The target is a ribosomal subunit interface protein from candidate phyla bacteria.

Target sequence: MEKNITLKEVTITPTRRERIEKKIDKLEKFFDNIISVNVLLEKDNTRYIAEIRTHLGHKTITAKKQAYNLSAAIDNVYKKIKREISEYKTRIRKK

Starting nanobody, numbered sequentially rather than by an antibody scheme: QVQLQESGGGLVQAGGSLRLSCTYSGQRFRPNYVGWFRQAPGKERETVATIDIDYGTTQYADAVKGRFTISRDNAKDTVYLEMNSLKPEDTAVYYCASAGWLSRRRRFTNWGQGTQVTVSS

Predicted complex (target, then binder):
Amino acid sequence: MEKNITLKEVTITPTRRERIEKKIDKLEKFFDNIISVNVLLEKDNTRYIAEIRTHLGHKTITAKKQAYNLSAAIDNVYKKIKREISEYKTRIRKK
Amino acid sequence: QVQLQESGGGLVQAGGSLRLSCTYSGQRFRPNYVGWFRQAPGKERETVATIDIDYGTTQYADAVKGRFTISRDNAKDTVYLEMNSLKPEDTAVYYCASAGWLSRRRRFTNWGQGTQVTVSS
């Protein structure tokens, strides 16, 4: 699984970045065959925007959430992307 | 997927200098690490230098310490290798490569096509 984090108008410590990376790495424990995960963290005025894009071969799934707190934006987008991957994987298994 | 383009290779006299460039512009998602690697004919590819794109932390192979400098310009989506005091043994194809985050080893998965550096006596 290839993975990166892009920071736009957001500054975080290396320790906090490592915690975020470990959280995103958990997607590999729940789902097989994730080719790549790209994370974008952005601050727009008073809000934080978190986006996760996952590449699953022939399918790309993107989730985006915002909140006034960076941790909340990350938690919300993680929950959303995990649910969407799960729903997609269930759908393709049922045929 | 990040795409990388090297430039700046060429022929130079021993003791001379060259500056290599590696551009990944046009990408929405930046790599977390970029490295320079080299491969001489009949030899295995070896690491030359790496840089953390966000924090600027660098690592160098022993053979190039004090002579080569890796740097980045995030505004231009570009990483440089400044090569000084060049020796004939620095002759190789130089590759740029990128990686995301990794736990113990940086695994460089995206590679440029390479640029030839030739150092004559």

Every structure and every effect on binding here was computed, not measured.

## Y55→G and N110→P

Here's how the variant with Y55→G and N110→P came out: it was predicted to bind worse than the starting nanobody. In CDR2, Y55 had rested against the target's P14 and R17 and hydrogen-bonded to the backbone of I12. In CDR3, N110 had only grazed the target's E2.

The variant could not be placed reliably on the target. Glycine removes the whole ring and proline constrains the backbone, so either could have been responsible.

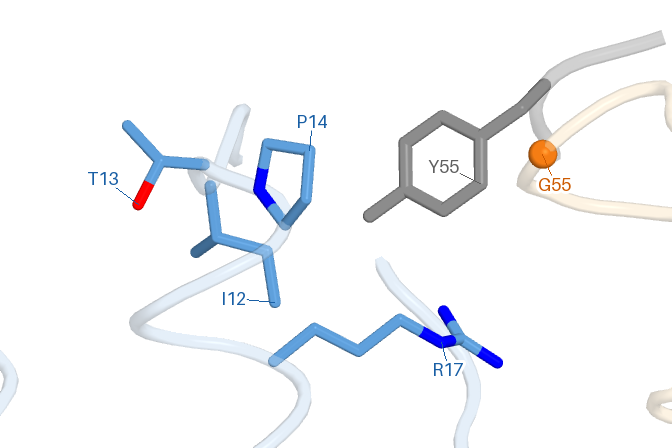
Y55→G near target residues I12, T13, P14 and R17, with the old side chain in gray, the new one in orange and the target's residues in blue. In every panel, a dashed line is a polar contact in that particular model; the text counts only contacts that most of the models share.

## R30→K and D54→L

One would expect the variant with R30→K and D54→L, going by the prediction, to bind far more tightly than the start. In CDR1, K30 kept a backbone hydrogen bond to the target's T6 and lay against it, but lacked R30's bonds to N4 and L7. In CDR2, L54 gave up aspartate's salt bridge with the target's R17 and nestled against L7 and R17.

Arginine has a hydrocarbon stem beneath its charged tip, so leucine may have found a greasy patch there. The two mutations shared the credit, and the pair became the working design.

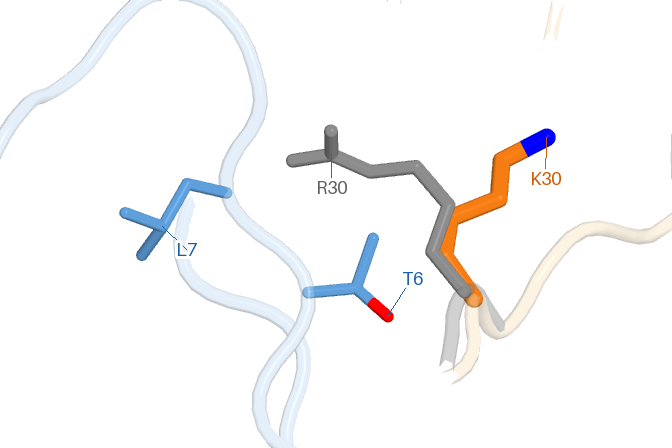
R30→K beside the target's T6 and L7.

## K30→R and L102→F

Relative to the working design, K30→R with L102→F was predicted to bind worse. Arginine met the target's T6 just as lysine had. In CDR3, L102 had touched the target's K3 and D25, whereas phenylalanine lay against M1 and E2. The binder's G100 gained a backbone hydrogen bond to the target's E2, and N110 lost its bond to that residue. The visible changes were around CDR3, though neither mutation was tested alone.

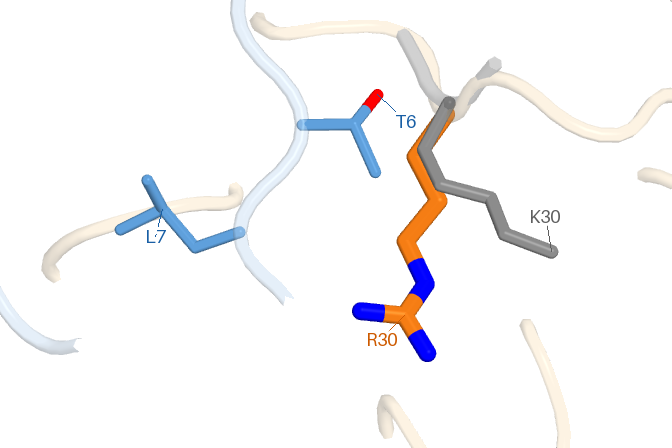
K30→R beside the target's T6 and L7.

## I53→V and L102→R

I53→V and L102→R together probably left the binder holding the target more tightly, according to the model. Position 53 in CDR2 had no consistent target contact with either side chain. R102 only brushed the target's M1, E2 and K3, giving up leucine's closer fit with K3 and D25, and the binder's N110 lost its hydrogen bond to E2. These contacts did not explain the gain. Both mutations joined the working design.

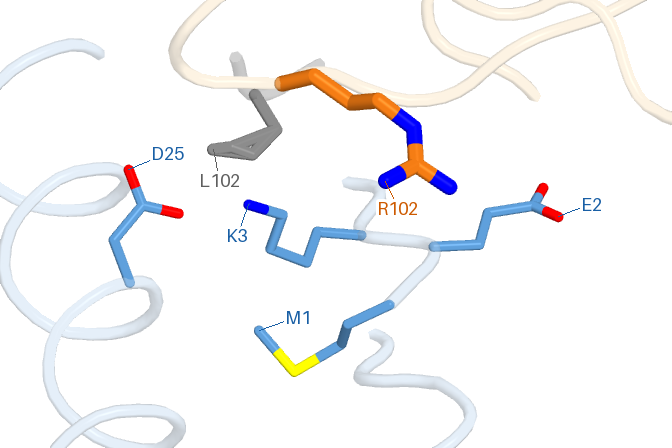
L102→R with target residues M1, E2, K3 and D25.

## F29→S and D52→Q

When it came to F29→S with D52→Q, predicted binding got far worse. F29 in CDR1 had lain across the target's N38, L40 and R53, all on strands, and D52 in CDR2 had formed a salt bridge with the target's R17. The variant had no trustworthy position on the target. It had lost both an aromatic ring and a complementary charge, and either loss might have mattered.

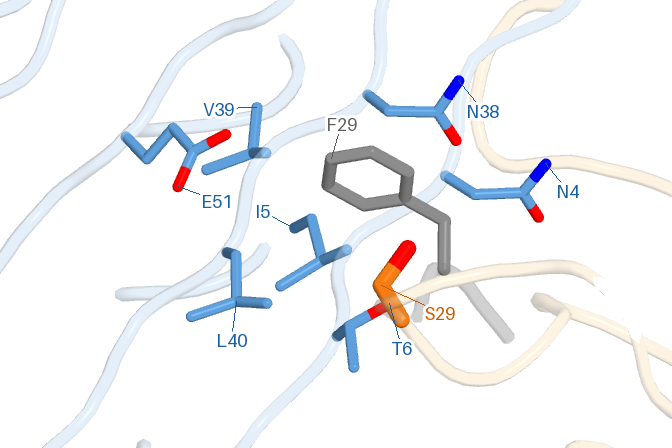
F29→S, laid onto the earlier design's pose, with target residues N4, I5, T6, N38, V39, L40 and E51.

## F29→Q

In the F29→Q variant, predicted recognition of the target was far poorer. The model could not settle on how it docked, so this mutation alone was enough to do the damage. Glutamine is flexible and polar, and it probably could not replace the flat face that phenylalanine had offered the target's N38, L40 and R53.

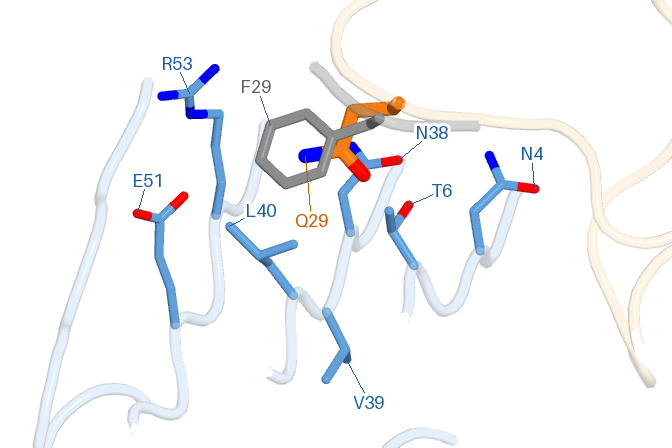
F29→Q among target residues N4, T6, N38, V39, L40, E51 and R53.

## G100→L

The story with G100→L was that it was predicted to bind far worse. G100 in CDR3 had made only light contact with the target's E2, K3 and N4, and with leucine no dependable complex emerged. There may be no room for a large side chain here, or the loop may need glycine's backbone freedom to position its neighbor, W101.

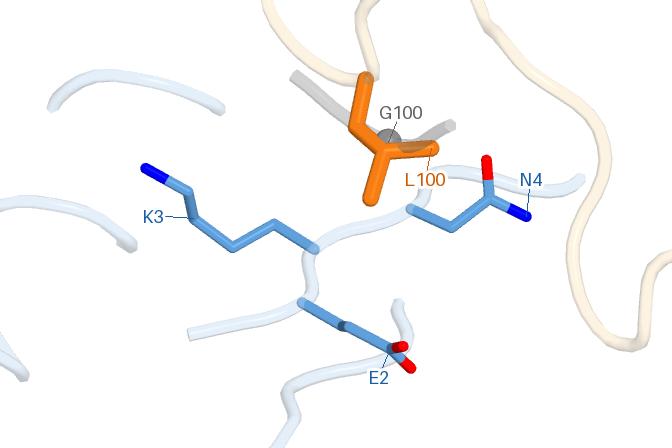
G100→L beside the target's E2, K3 and N4.

## Y33→W

Compared with the working design, the Y33→W variant was expected to bind far more weakly. Y33 in CDR1 had hydrogen-bonded to the target's R17, which tryptophan scarcely reached. Tryptophan is bulkier and has no hydroxyl to accept a bond from arginine, so both shape and chemistry may have counted against it.

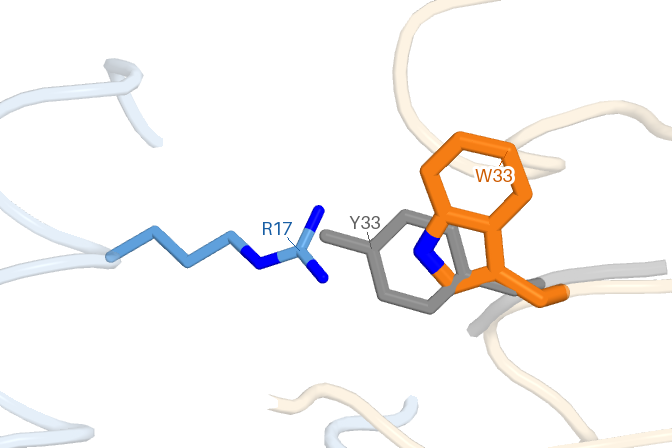
Y33→W next to the target's R17.

## P31→M and N32→D

Against the working design, P31→M with N32→D was predicted to bind far worse. In CDR1, P31 had just skimmed the target's N4. N32 had sat against N4 and I5, bonding to N4 through its own backbone and also to the backbone of I5.

The variant's placement was too uncertain to read contacts from. Aspartate lacks asparagine's donor group, and removing proline can loosen a loop, but the two effects could not be separated.

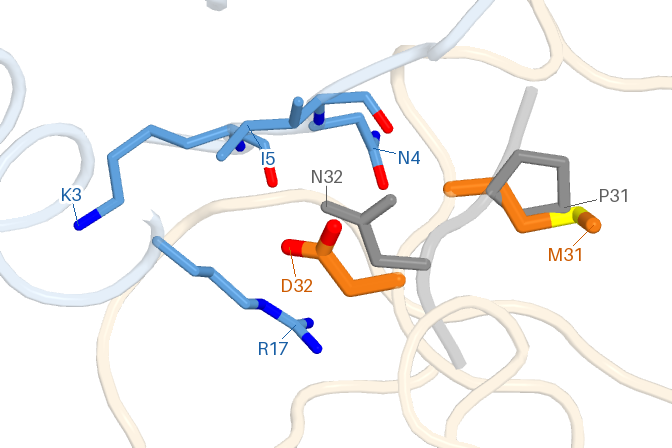
N32→D and P31→M, laid onto the earlier design's pose, with target residues K3, N4, I5 and R17.

## Y33→F and Y55→V

The prediction was that Y33→F and Y55→V probably left the binder holding on less tightly. Without the hydroxyl, F33 lost the hydrogen bond to the target's R17. V55 hardly reached the target's P14 and R17, and tyrosine's bonds to the backbone of I12 and T13 disappeared.

The binder's R28 and F29 also slipped off the target's L40. New hydrogen bonds, from the binder's G100 to the target's E2 and from S103 to the target's K3 and E28, apparently did not compensate.

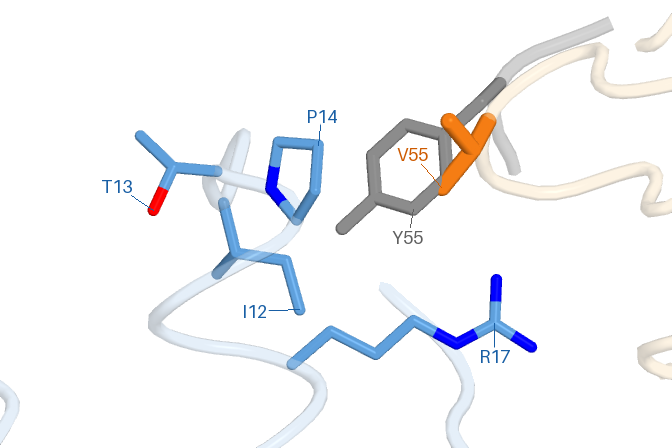
Y55→V with target residues I12, T13, P14 and R17.

## K30→H and N32→T

As for K30→H with N32→T, computed binding got worse. Histidine reproduced lysine's contacts with the target's T6. T32 still hydrogen-bonded to the target's N4 and the backbone of I5, and even added a bond to N4, but it no longer fitted closely against either. That looser fit was a plausible cause, although histidine could not be ruled out.

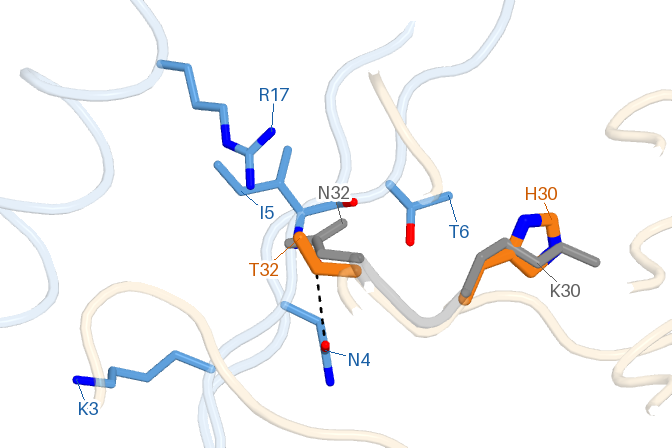
N32→T and K30→H with target residues K3, N4, I5, T6 and R17.

## F29→E

With F29→E, modelled recognition of the target was far poorer, and no credible docking was found. Glutamate could in principle pair with the target's R53, but it would also bring a negative charge near E51 and cover L40 poorly. Like serine and glutamine, it lacked the ring that this site appeared to need.

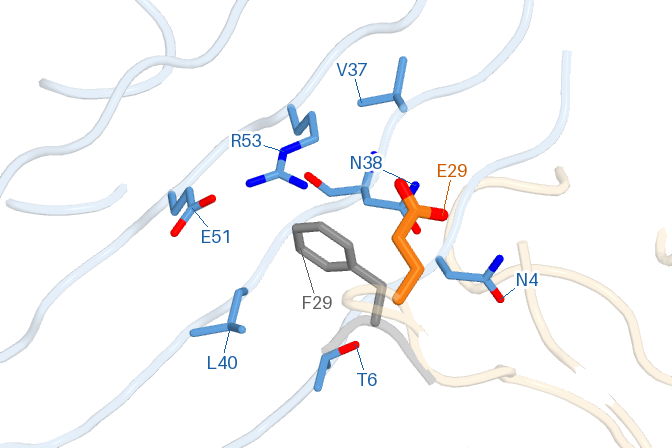
F29→E, laid onto the earlier design's pose, with target residues N4, T6, V37, N38, L40, E51 and R53.

## N32→Y

Here's what happened with N32→Y: it was predicted to bind far worse. Tyrosine stayed against the target's N4 and I5 and reached on to hydrogen-bond with R17 and E21. However, the bond to I5's backbone vanished, the binder's Y33 lost its bond to the target's R17, and R28 left the target's L40. The larger residue seemed to make its new contacts at the expense of established ones.

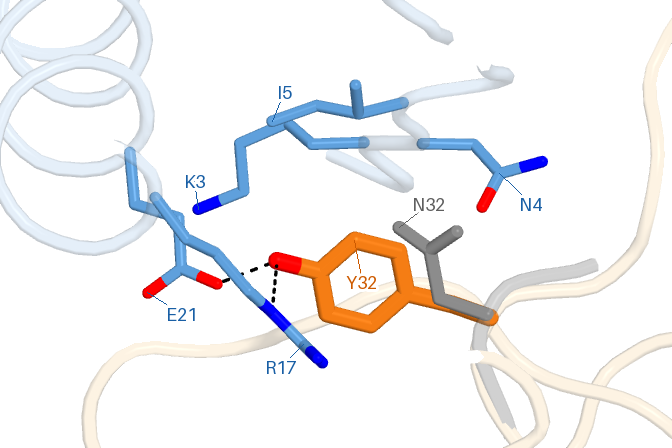
N32→Y among target residues K3, N4, I5, R17 and E21.

## Y55→F

One would expect Y55→F, on the model's evidence, to bind more tightly than the working design. Phenylalanine kept the ring against the target's P14 and R17 while dropping the hydrogen bonds to the backbone of I12 and T13.

Those bonds may not have repaid the cost of stripping water from the hydroxyl. Alongside the earlier variants carrying glycine and valine, this suggested that the ring was the useful part. F55 entered the working design.

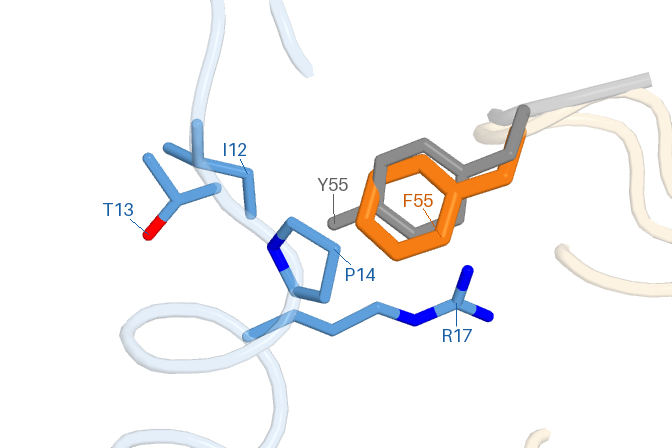
Y55→F with target residues I12, T13, P14 and R17.

## F29→Y

Relative to the working design, F29→Y was predicted to bind better. Tyrosine preserved the ring's contacts with the target's N38, L40 and R53 and added hydrogen bonds to E51 and R53. A hydroxyl can both donate and accept, which probably suited this oppositely charged pair. The group that had been dispensable at binder position 55 appeared useful here, and Y29 was carried forward.

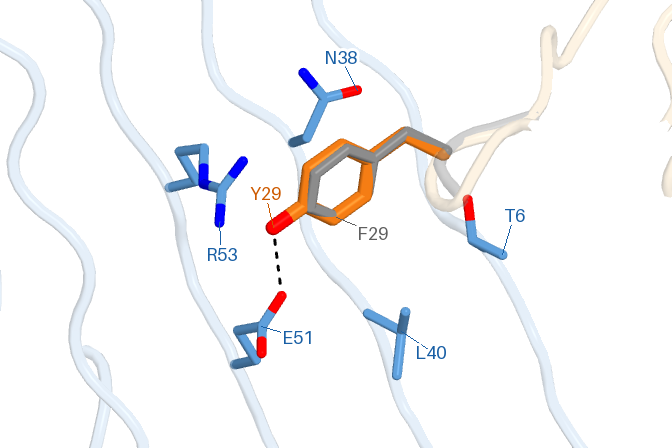
F29→Y among target residues T6, N38, L40, E51 and R53.

## L54→S

L54→S probably left the binder with a much weaker hold, the model indicated. Leucine had filled the space by the target's I5, L7 and R17, whereas serine made only glancing contact with R17. The binder's F55 picked up a contact with the target's T13, but that seemed a poor exchange for covering a hydrophobic patch.

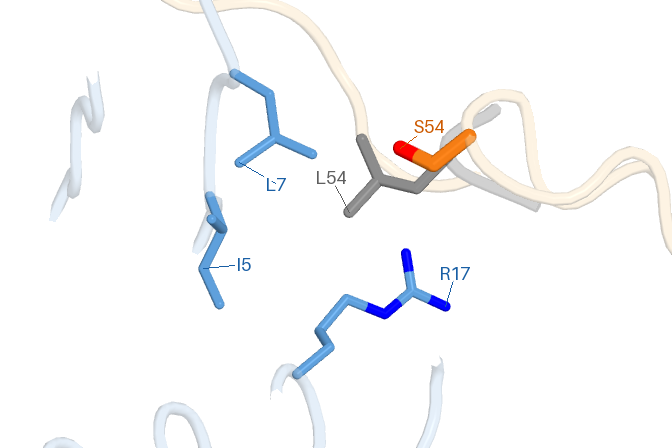
L54→S near the target's I5, L7 and R17.

## R28→T and G100→Y

When it came to R28→T with G100→Y, predicted binding fell sharply. R28 in CDR1 had formed a salt bridge with the target's E51 and leaned on L40, despite the like charges of K8 and K64 nearby. Threonine only brushed the target's T6.

Y100 pressed against the target's E2 and K3, while the binder's Y29 lost its contact with L40 and its hydrogen bond to the target's R53. Both the missing salt bridge and the bulk at position 100 were plausible causes.

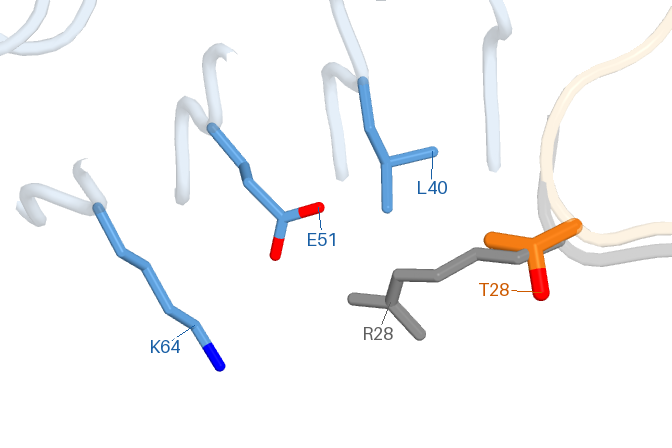
R28→T with target residues L40, E51 and K64.

## L54→D

In the L54→D variant, predicted recognition of the target was far poorer. Restoring the original aspartate brought back the salt bridge with the target's R17 but abandoned I5 and L7, and the binder's N32 lost its hold on the target's N4.

As with serine, hydrophobic contact seemed to be what was missing, and a charge pair did not replace it. This isolated reversal suggested that D54→L had supplied much of the earlier gain alongside R30→K.

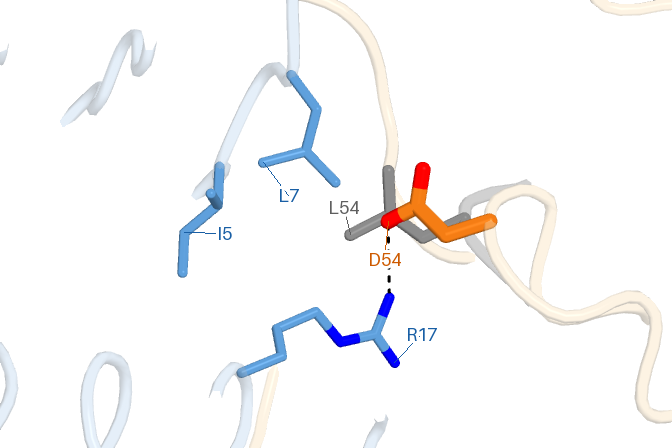
L54→D near the target's I5, L7 and R17.

## K30→T and P31→Y

The verdict on K30→T with P31→Y was that it was predicted to bind far worse. K30 had made a backbone hydrogen bond to the target's T6, and P31 had lightly touched N4. The variant could not be docked with any certainty. Both variants that replaced P31 ended this way, hinting that proline shapes CDR1, though each carried a second mutation.

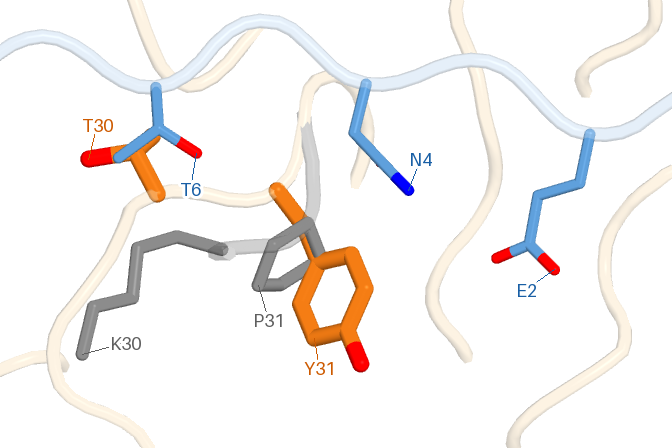
K30→T and P31→Y with target residues E2, N4 and T6.

## What this target wants

The best design combined F29→Y, R30→K, I53→V, D54→L, Y55→F and L102→R. It was predicted to bind far better than the start, with a confidently modelled interface.

Final sequence: QVQLQESGGGLVQAGGSLRLSCTYSGQRYKPNYVGWFRQAPGKERETVATIDVLFGTTQYADAVKGRFTISRDNAKDTVYLEMNSLKPEDTAVYYCASAGWRSRRRRFTNWGQGTQVTVSS

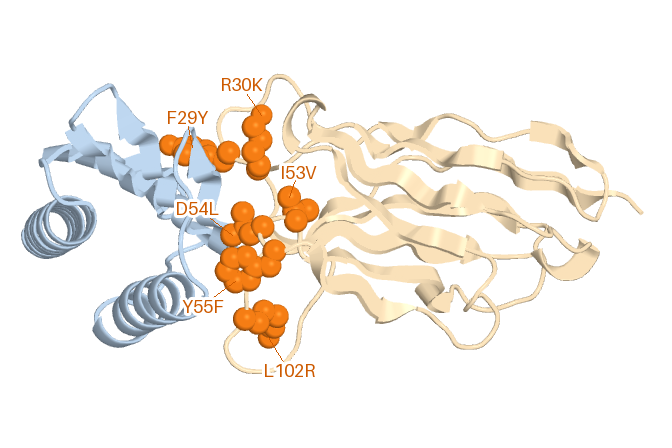
The whole final complex, with the target in pale blue, the binder in pale orange and the side chains that differ from the start as orange spheres.

Against the target's N38, L40, E51 and R53, the predictions favor an aromatic ring at binder position 29, preferably tyrosine, with R28 beside it pairing with E51. Around the target's R17, they favor hydrophobic cover from the binder's L54 and F55, while Y33 and D52 provide the hydrogen bond and salt bridge.

Along the target's first strand, they favor keeping the binder's K30 and compact N32, both making backbone hydrogen bonds, along with P31 and G100. The binder's W101 was never mutated, but it bonded backbone to backbone with the target's K3, lay across K3, N4, I5, E21 and I24, and hydrogen-bonded to D25. The binder's N110 added a bond to the target's E2.

The predictions argue against polar residues without a ring at binder position 29, small polar or acidic ones at 54, and extra bulk at 32, 33 or 100. Overall, they favor covering the target's nonpolar patches and adding polar contacts only where that fit is preserved.